The starting design is a 66-residue helical minibinder for an FlgO domain-containing protein from Planctomycetota. Every structure and outcome here is computed, and none was measured.

Target: MGRHLQLAKLTFLAAAAMSALVGCQAKLTQPTVLKAPYLTERVWAVVPFANESGVSGVDGSMVADRFISEIEQVDGLRCLPLNRTLAAMKSLGMTGIRDLQQTSTLMRTLQVDGLVLGTVTDWDPYKPLRFGAAIEVISAAEGADRKPIDLKELTMPTADGTTAGSAKLKAEVSQGSRLFDARNHETLDELDRYARGRFDPNSALGAQAYETRIDLFIRFGAYVLTRDLLEQEAARLGVALEGGKAVRPPQ

Starting binder: MNADDVKREVQLQLWFLPFKLRQRQRAKMNAVVDEFADDPDTPENDRRMRDKLLVVYIEVMYLLSQ

Computed backbone of the complex, before any changes:
Amino acid sequence: MGRHLQLAKLTFLAAAAMSALVGCQAKLTQPTVLKAPYLTERVWAVVPFANESGVSGVDGSMVADRFISEIEQVDGLRCLPLNRTLAAMKSLGMTGIRDLQQTSTLMRTLQVDGLVLGTVTDWDPYKPLRFGAAIEVISAAEGADRKPIDLKELTMPTADGTTAGSAKLKAEVSQGSRLFDARNHETLDELDRYARGRFDPNSALGAQAYETRIDLFIRFGAYVLTRDLLEQEAARLGVALEGGKAVRPPQ
Amino acid sequence: MNADDVKREVQLQLWFLPFKLRQRQRAKMNAVVDEFADDPDTPENDRRMRDKLLVVYIEVMYLLSQ
């Protein structure tokens, strides 16, 4: 019993391993995975997008959901599900984020390292598609009660001297803005590179679905804008990104 | 407070302007940064850049108050 059962177990394990390898080779191209420039995993949240496109009927929560999906795929980031962010905003009486005080209060309530704010600046869900958006991420802010710059404080002598260790941590910001226009050949070239390995093989349209469905076109836009944010975060931190991952530059 | 601190405060407040005003004020901030891009990083140049960024900051805070 023991030798025959062990041989069957080994044969089964080898077959399972070969099946996994064959499955990995079923795709000739793997999609690029974005990487965050942080040493430890960070948690972000996305607020429903504002609508500044001049077109009624833009669903800012649907746009936020597509950004959440792309941010969750980033190596080194996690993103809260939208329903948690909406619940926190409701409990705080916030229908939108109007200033830095609300930003800080929401981030503290959600316990996130970054809050993504966005607005839709251009919207055409009919082919050829257009999607314009501006986003920013505000990194964890200490001191929820931020005050305007006081010009009198800038002219006063420092009596006790402030060390780097006693300097208050400050909110940091990175931002991006893009217009994705399906009539633009550069946009379509970027879209094609994004869509490789990101389509349902059983779909009738395959990768072309990204040019025809506004929800998929927004996923592409969210990927590009997230990459823009991460590149700016890397620059802010003095970390070079190489091939979509963080690389510390040589001294 | 140095020039980078003022720039950060401008960037944080810019979001809360309507998009077209935000673009205009961001261009003003970037023009100040570009003016000093080739200058040596000295305390005097930092203060000069800071003071010009404070003008942008004051204008942004005024626009937000409208």

The binder's first helix lays L12, W15 and F16 across a largely nonpolar target surface that includes L100, L117, A134 and V173. Its second helix adds F19, R22 and R26, while its third rests against target residues I149, L151 and L154. Each variant is built on the best design so far, called the template.

## E9M

Q: Binder E9, in helix 1, forms a salt bridge with target R146 and touches I149. Would the binder bind better or worse after E9M?

A: Neither, predicted binding is similar. The binder shifts, M9 meets target L169, and binder M1, V6 and L54 lose touch with I149. The new nonpolar contact may offset those losses. The template stays as it is.

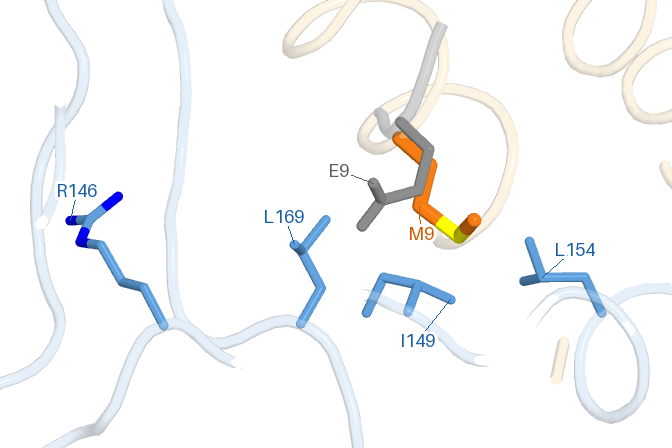
E9M, with the old side chain in gray, the new one in orange, and target R146, I149, L154 and L169 in blue. Only one of the repeated predictions is pictured each time, with dashes for its possible hydrogen bonds; the text goes by what most predictions agree on, which may be fewer bonds.

## F16Y

Q: Binder F16, in helix 1, nestles against target I97, R98, D99, L100 and L117. Does F16Y compromise binding relative to the template?

A: No, it is predicted to match it. Tyrosine gives up I97 and L117 but hydrogen-bonds to target T103 and the backbone of D99, apparently an even trade. The edit is not kept.

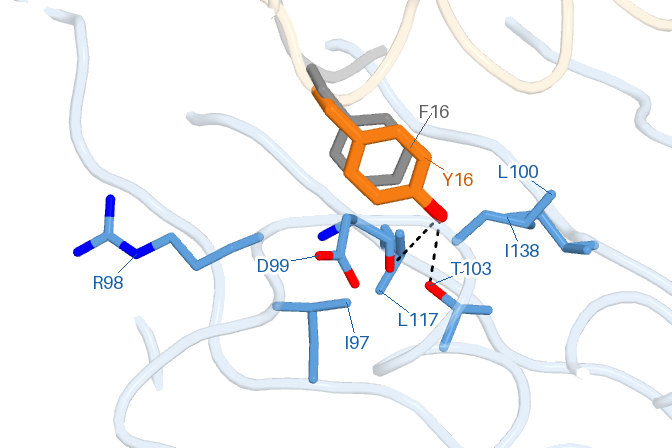
F16Y beside target I97, R98, D99, L100, T103 and L117.

## L12F

Q: Binder L12, in helix 1, sits among target L100, A171 and V173. Can you say whether L12F raises binding?

A: It doesn't; it lowers predicted binding sharply. The binder can no longer be placed reliably, perhaps because the rigid ring is too bulky for this spot. Leucine stays.

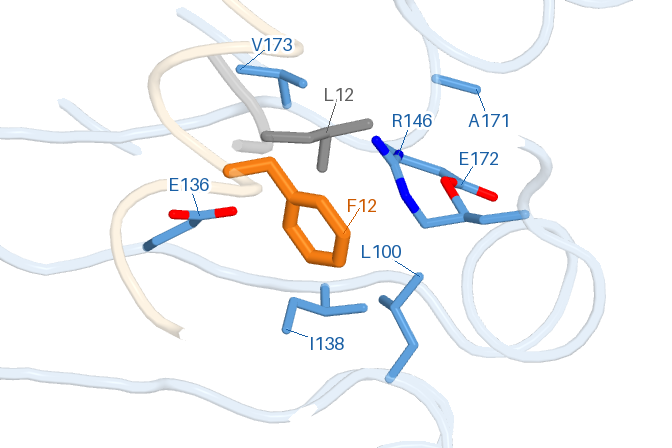
L12F with target residues including L100, I138, A171 and V173.

## L12G

Q: L12G removes the binder side chain that touches target L100, A171 and V173. Can you tell me if it compromises binding?

A: Yes, predicted binding is badly compromised, and the pose becomes uncertain. Glycine probably leaves a gap at the interface, and its flexibility may loosen the helix. The edit is dropped.

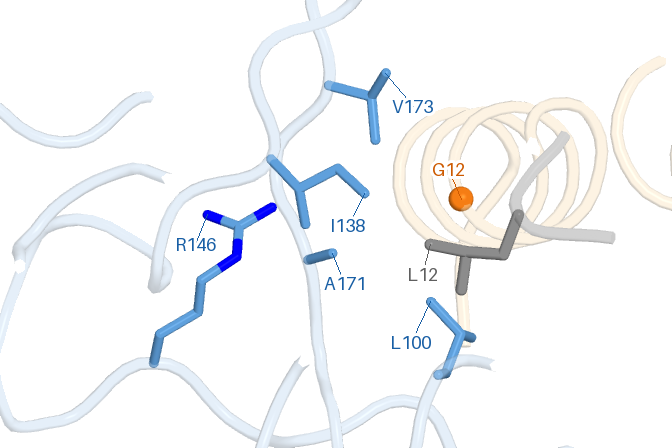
L12G near target L100, I138, R146, A171 and V173.

## E9M/D39A

Q: Binder E9 pairs with target R146 and touches I149, while binder D39 lies in a loop with no lasting target contact. Is E9M/D39A harmful or helpful to the complex?

A: Helpful, by prediction, and this variant becomes the template. The binder repositions, with M9 against target L154 and A39 still off the interface. Binder Q13 reaches target L100 and binder R22 hydrogen-bonds to T119, while binder V6 and L54 leave target I149, and L54 also leaves L154.

Since E9M alone is neutral, the gain seems to need D39A, by itself or in combination. The contacts do not explain why.

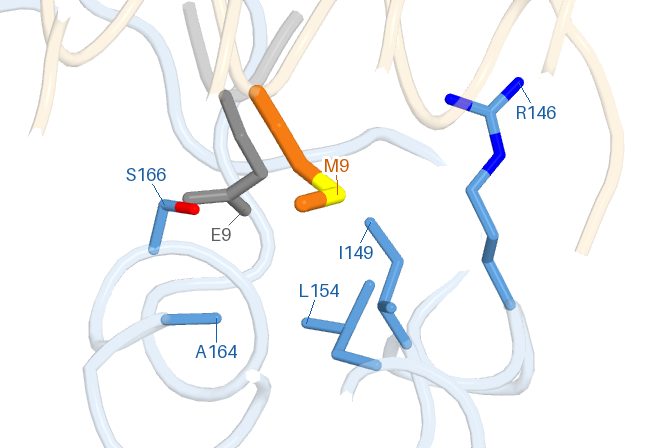
The E9M edit with target residues including R146, I149 and L154.

## F16N

Q: Binder F16 now lies against target I97, R98, D99 and L100. Would the binder bind better or worse after F16N?

A: Far worse, the prediction says, with no dependable pose. Tyrosine is tolerated here, so the site likely needs a broad ring surface that small, polar asparagine cannot supply. F16 stays.

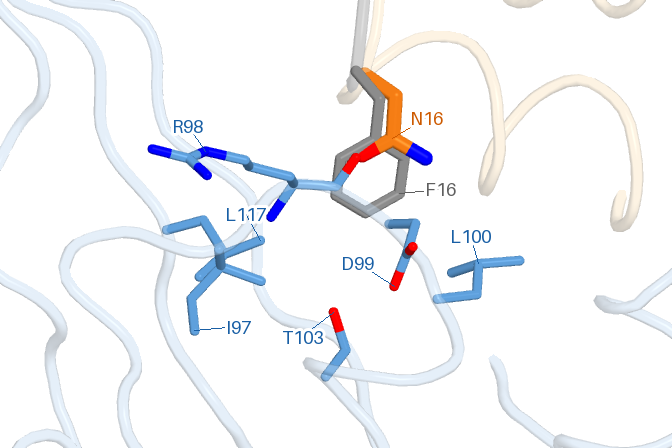
F16N laid onto the earlier design's pose, near target I97, R98, D99 and L100.

## L12I

Q: Binder L12 touches target L100, I138, A171 and V173. Does L12I compromise binding relative to the template?

A: Yes, the predicted loss is large, and no clear binding position emerges. Isoleucine matches leucine in size but branches next to the backbone, which may suit both the helix and this site poorly. The template is unchanged.

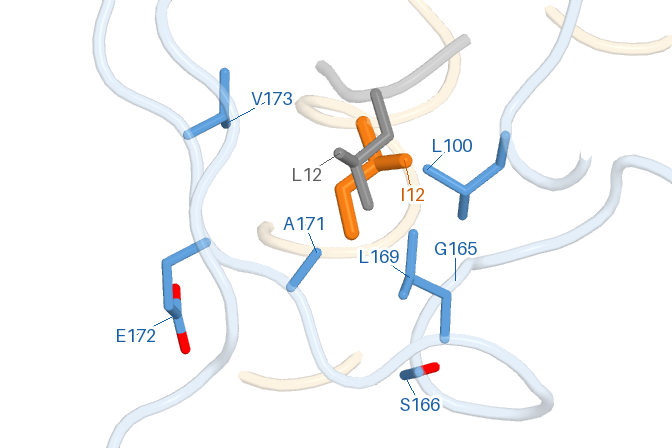
L12I with target residues including L100, L169, A171 and V173.

## W15P

Q: Binder W15, in helix 1, covers target L117, G118, T119, A134, I135 and E136. Can you say whether W15P raises binding?

A: It does in the prediction, and W15P joins the template. Proline touches only E136, and the pose moves. Binder R8 hydrogen-bonds to the backbone of target L169, binder L12 also reaches L169, and binder F19 meets S177. The binder's Q11, L12 and R22 lose their contacts with target V173, I138 and E52, respectively.

Proline usually disrupts helices, but near the end of this one it may be tolerated, and removing the bulky tryptophan may let its neighbors settle better.

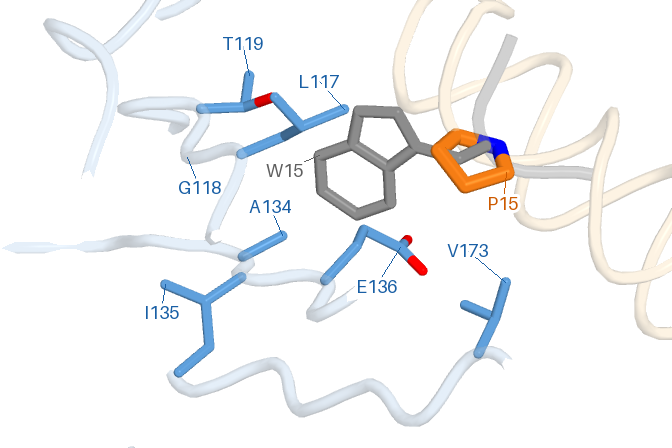
W15P against target residues including L117, T119, A134 and E136.

## D5Y/R26T

Q: Binder D5, in helix 1, has no regular target partner, while R26, in helix 2, forms a salt bridge with target E136 and touches Q175. Can you tell me if D5Y/R26T compromises binding?

A: Yes, modelled binding falls steeply and the binder's placement is uncertain. Losing the salt bridge is a plausible cause, though neither edit is tested alone. Both are dropped.

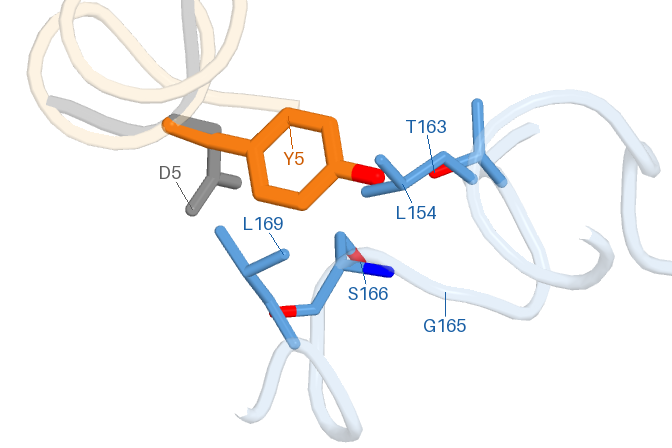
The D5Y edit laid onto the earlier design's pose, near target L154, T163, S166 and L169.

## L12M/R22G

Q: Binder L12 contacts target L100, L154, L169, A171 and V173. Binder R22, in helix 2, hydrogen-bonds to target T119 and pairs with E136. Is L12M/R22G harmful or helpful to the complex?

A: Very harmful, as computed, leaving no trustworthy pose. Glycine removes arginine's polar contacts and may weaken helix 2, while methionine may fit less snugly than leucine. Their effects cannot be separated, and neither is kept.

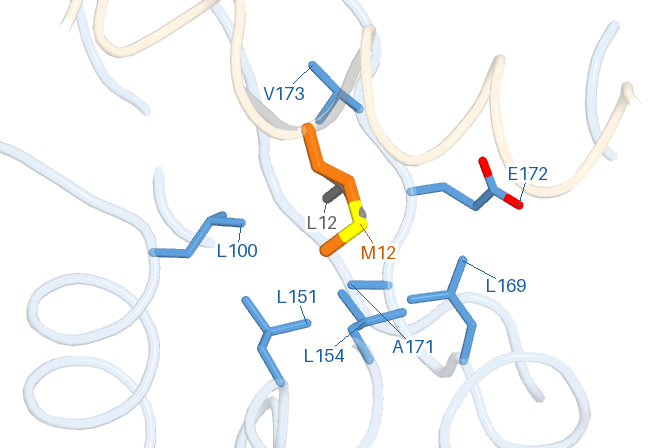
The L12M edit laid onto the earlier design's pose, among target L100, L154, L169, A171 and V173.

## I58K

Q: Binder I58, in helix 3, touches target L151 in the starting design but has no stable partner in the template. Would the binder bind better or worse after I58K?

A: Better, according to the prediction, so I58K is carried forward. K58 makes no lasting target contact either, and binder R8 loses its hydrogen bond to target L169, so the contacts do not explain the gain. Lysine may simply suit an exposed position better.

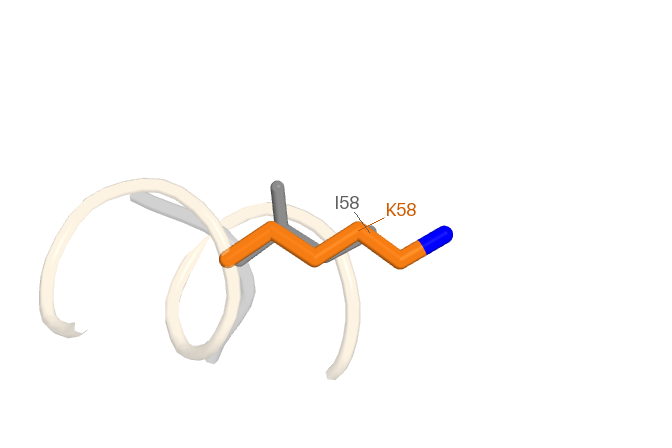
I58K, with no target residue close enough to draw.

## Q13F/P15Y

Q: In helix 1, binder Q13 grazes target L100 and binder P15 rests on E136. Does Q13F/P15Y compromise binding relative to the template?

A: Yes, predicted binding is much weaker, without a well-defined pose. The added rings may crowd the interface, consistent with proline outperforming tryptophan at position 15, but either edit could be responsible. The template stands.

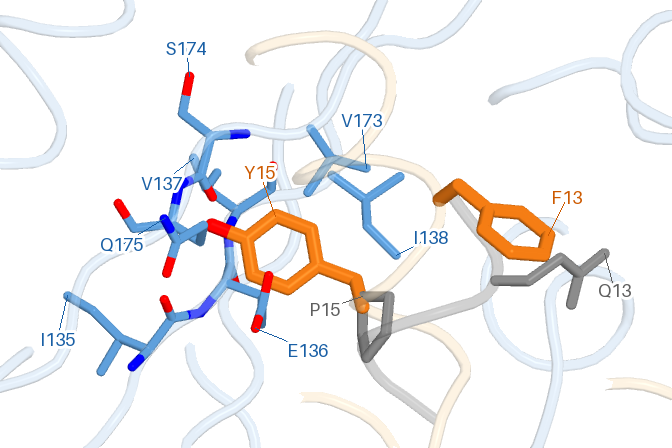
Q13F/P15Y laid onto the earlier design's pose, near target E136, I138, V173 and Q175.

## D4E

Q: Binder D4, early in helix 1, makes no consistent contact with the target. Can you say whether D4E raises binding?

A: It doesn't; expected binding is flat. E4 keeps the negative charge and also finds no steady partner, which likely explains the result. D4 stays.

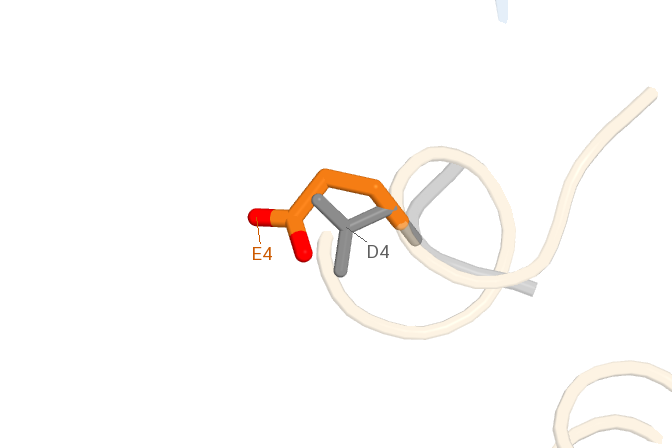
D4E, with no target residue near enough to show.

## M1F/L12Q

Q: Binder M1, at the chain's tip, brushes target P157, and binder L12 sits against L100, A171 and V173. Can you tell me if M1F/L12Q compromises binding?

A: No, predicted binding is intact. F1 has no lasting contact. Q12 loses V173 but keeps L100 and A171, adding a hydrogen bond to the A171 backbone. That bond may compensate for lost packing, and glutamine, like leucine, has no branch next to the backbone. Neither edit is adopted.

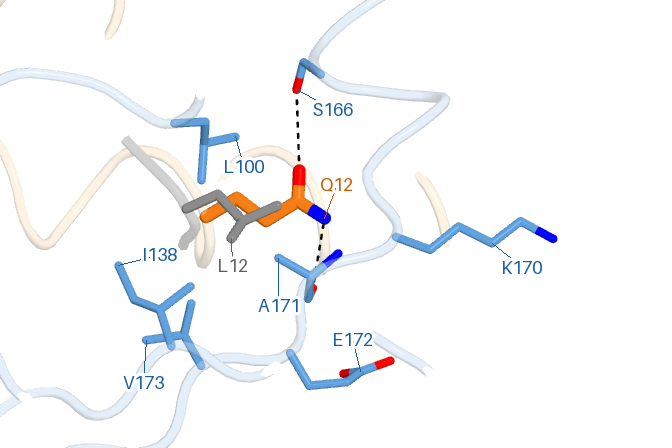
The L12Q edit with target residues including L100, A171 and V173.

## F19S

Q: Binder F19, in helix 2, sets its ring against target T121, A134 and S177, and its backbone hydrogen-bonds to E52. Is F19S harmful or helpful to the complex?

A: Harmful, in the prediction. Serine keeps the backbone bond but loses the ring's contacts, suggesting that this packing matters. F19 stays.

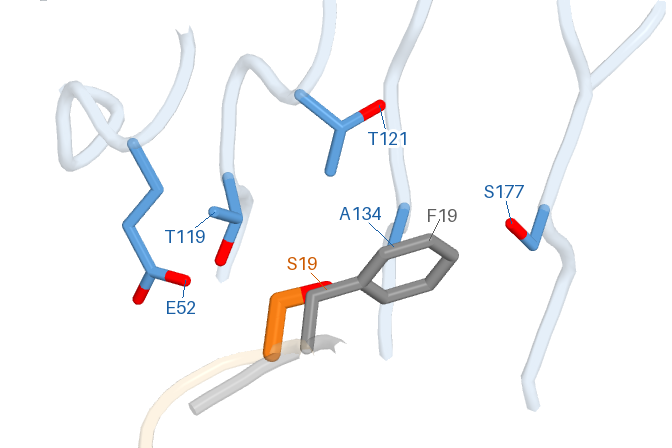
F19S beside target E52, T119, T121, A134 and S177.

## The design and its target

The best design in the series carries E9M/W15P/D39A/I58K. It is predicted to bind far better than the start, with a confidently modelled interface.

Final binder: MNADDVKRMVQLQLPFLPFKLRQRQRAKMNAVVDEFADAPDTPENDRRMRDKLLVVYKEVMYLLSQ

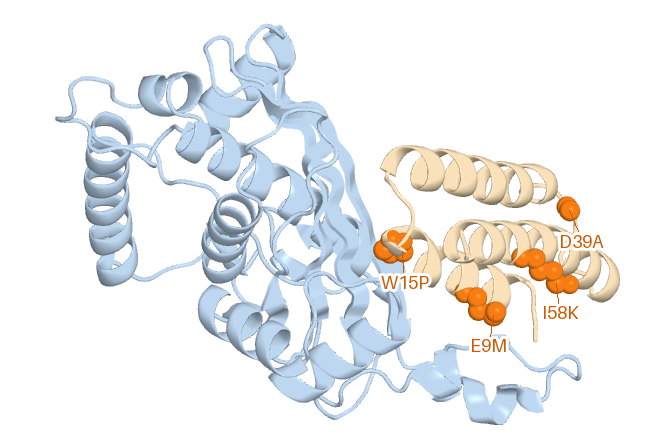
The whole final complex, with the target in pale blue, the binder in pale orange, and side chains that differ from the start as orange spheres.

The predictions favor an interface carried by the binder's first two helices. Position 12 suits leucine against target L100, A171 and V173, with glutamine tolerated alongside M1F. Position 16 calls for phenylalanine or tyrosine beside target R98 to L100, and position 19 for phenylalanine over T121, A134 and S177.

Around this core, the favored design sets arginines against the target's acidic residues: R8 with E172, and R22 and R26 with E136. Their individual worth is less certain, since R8 is never edited and the others change only in paired edits. Proline is preferred to tryptophan at binder position 15, and lysine to isoleucine at 58, away from the interface.

The predictions argue against phenylalanine, isoleucine or glycine at 12, and against small polar residues at 16 or 19. More tentatively, they disfavor adding rings at both 13 and 15, or removing the arginines that face target E136.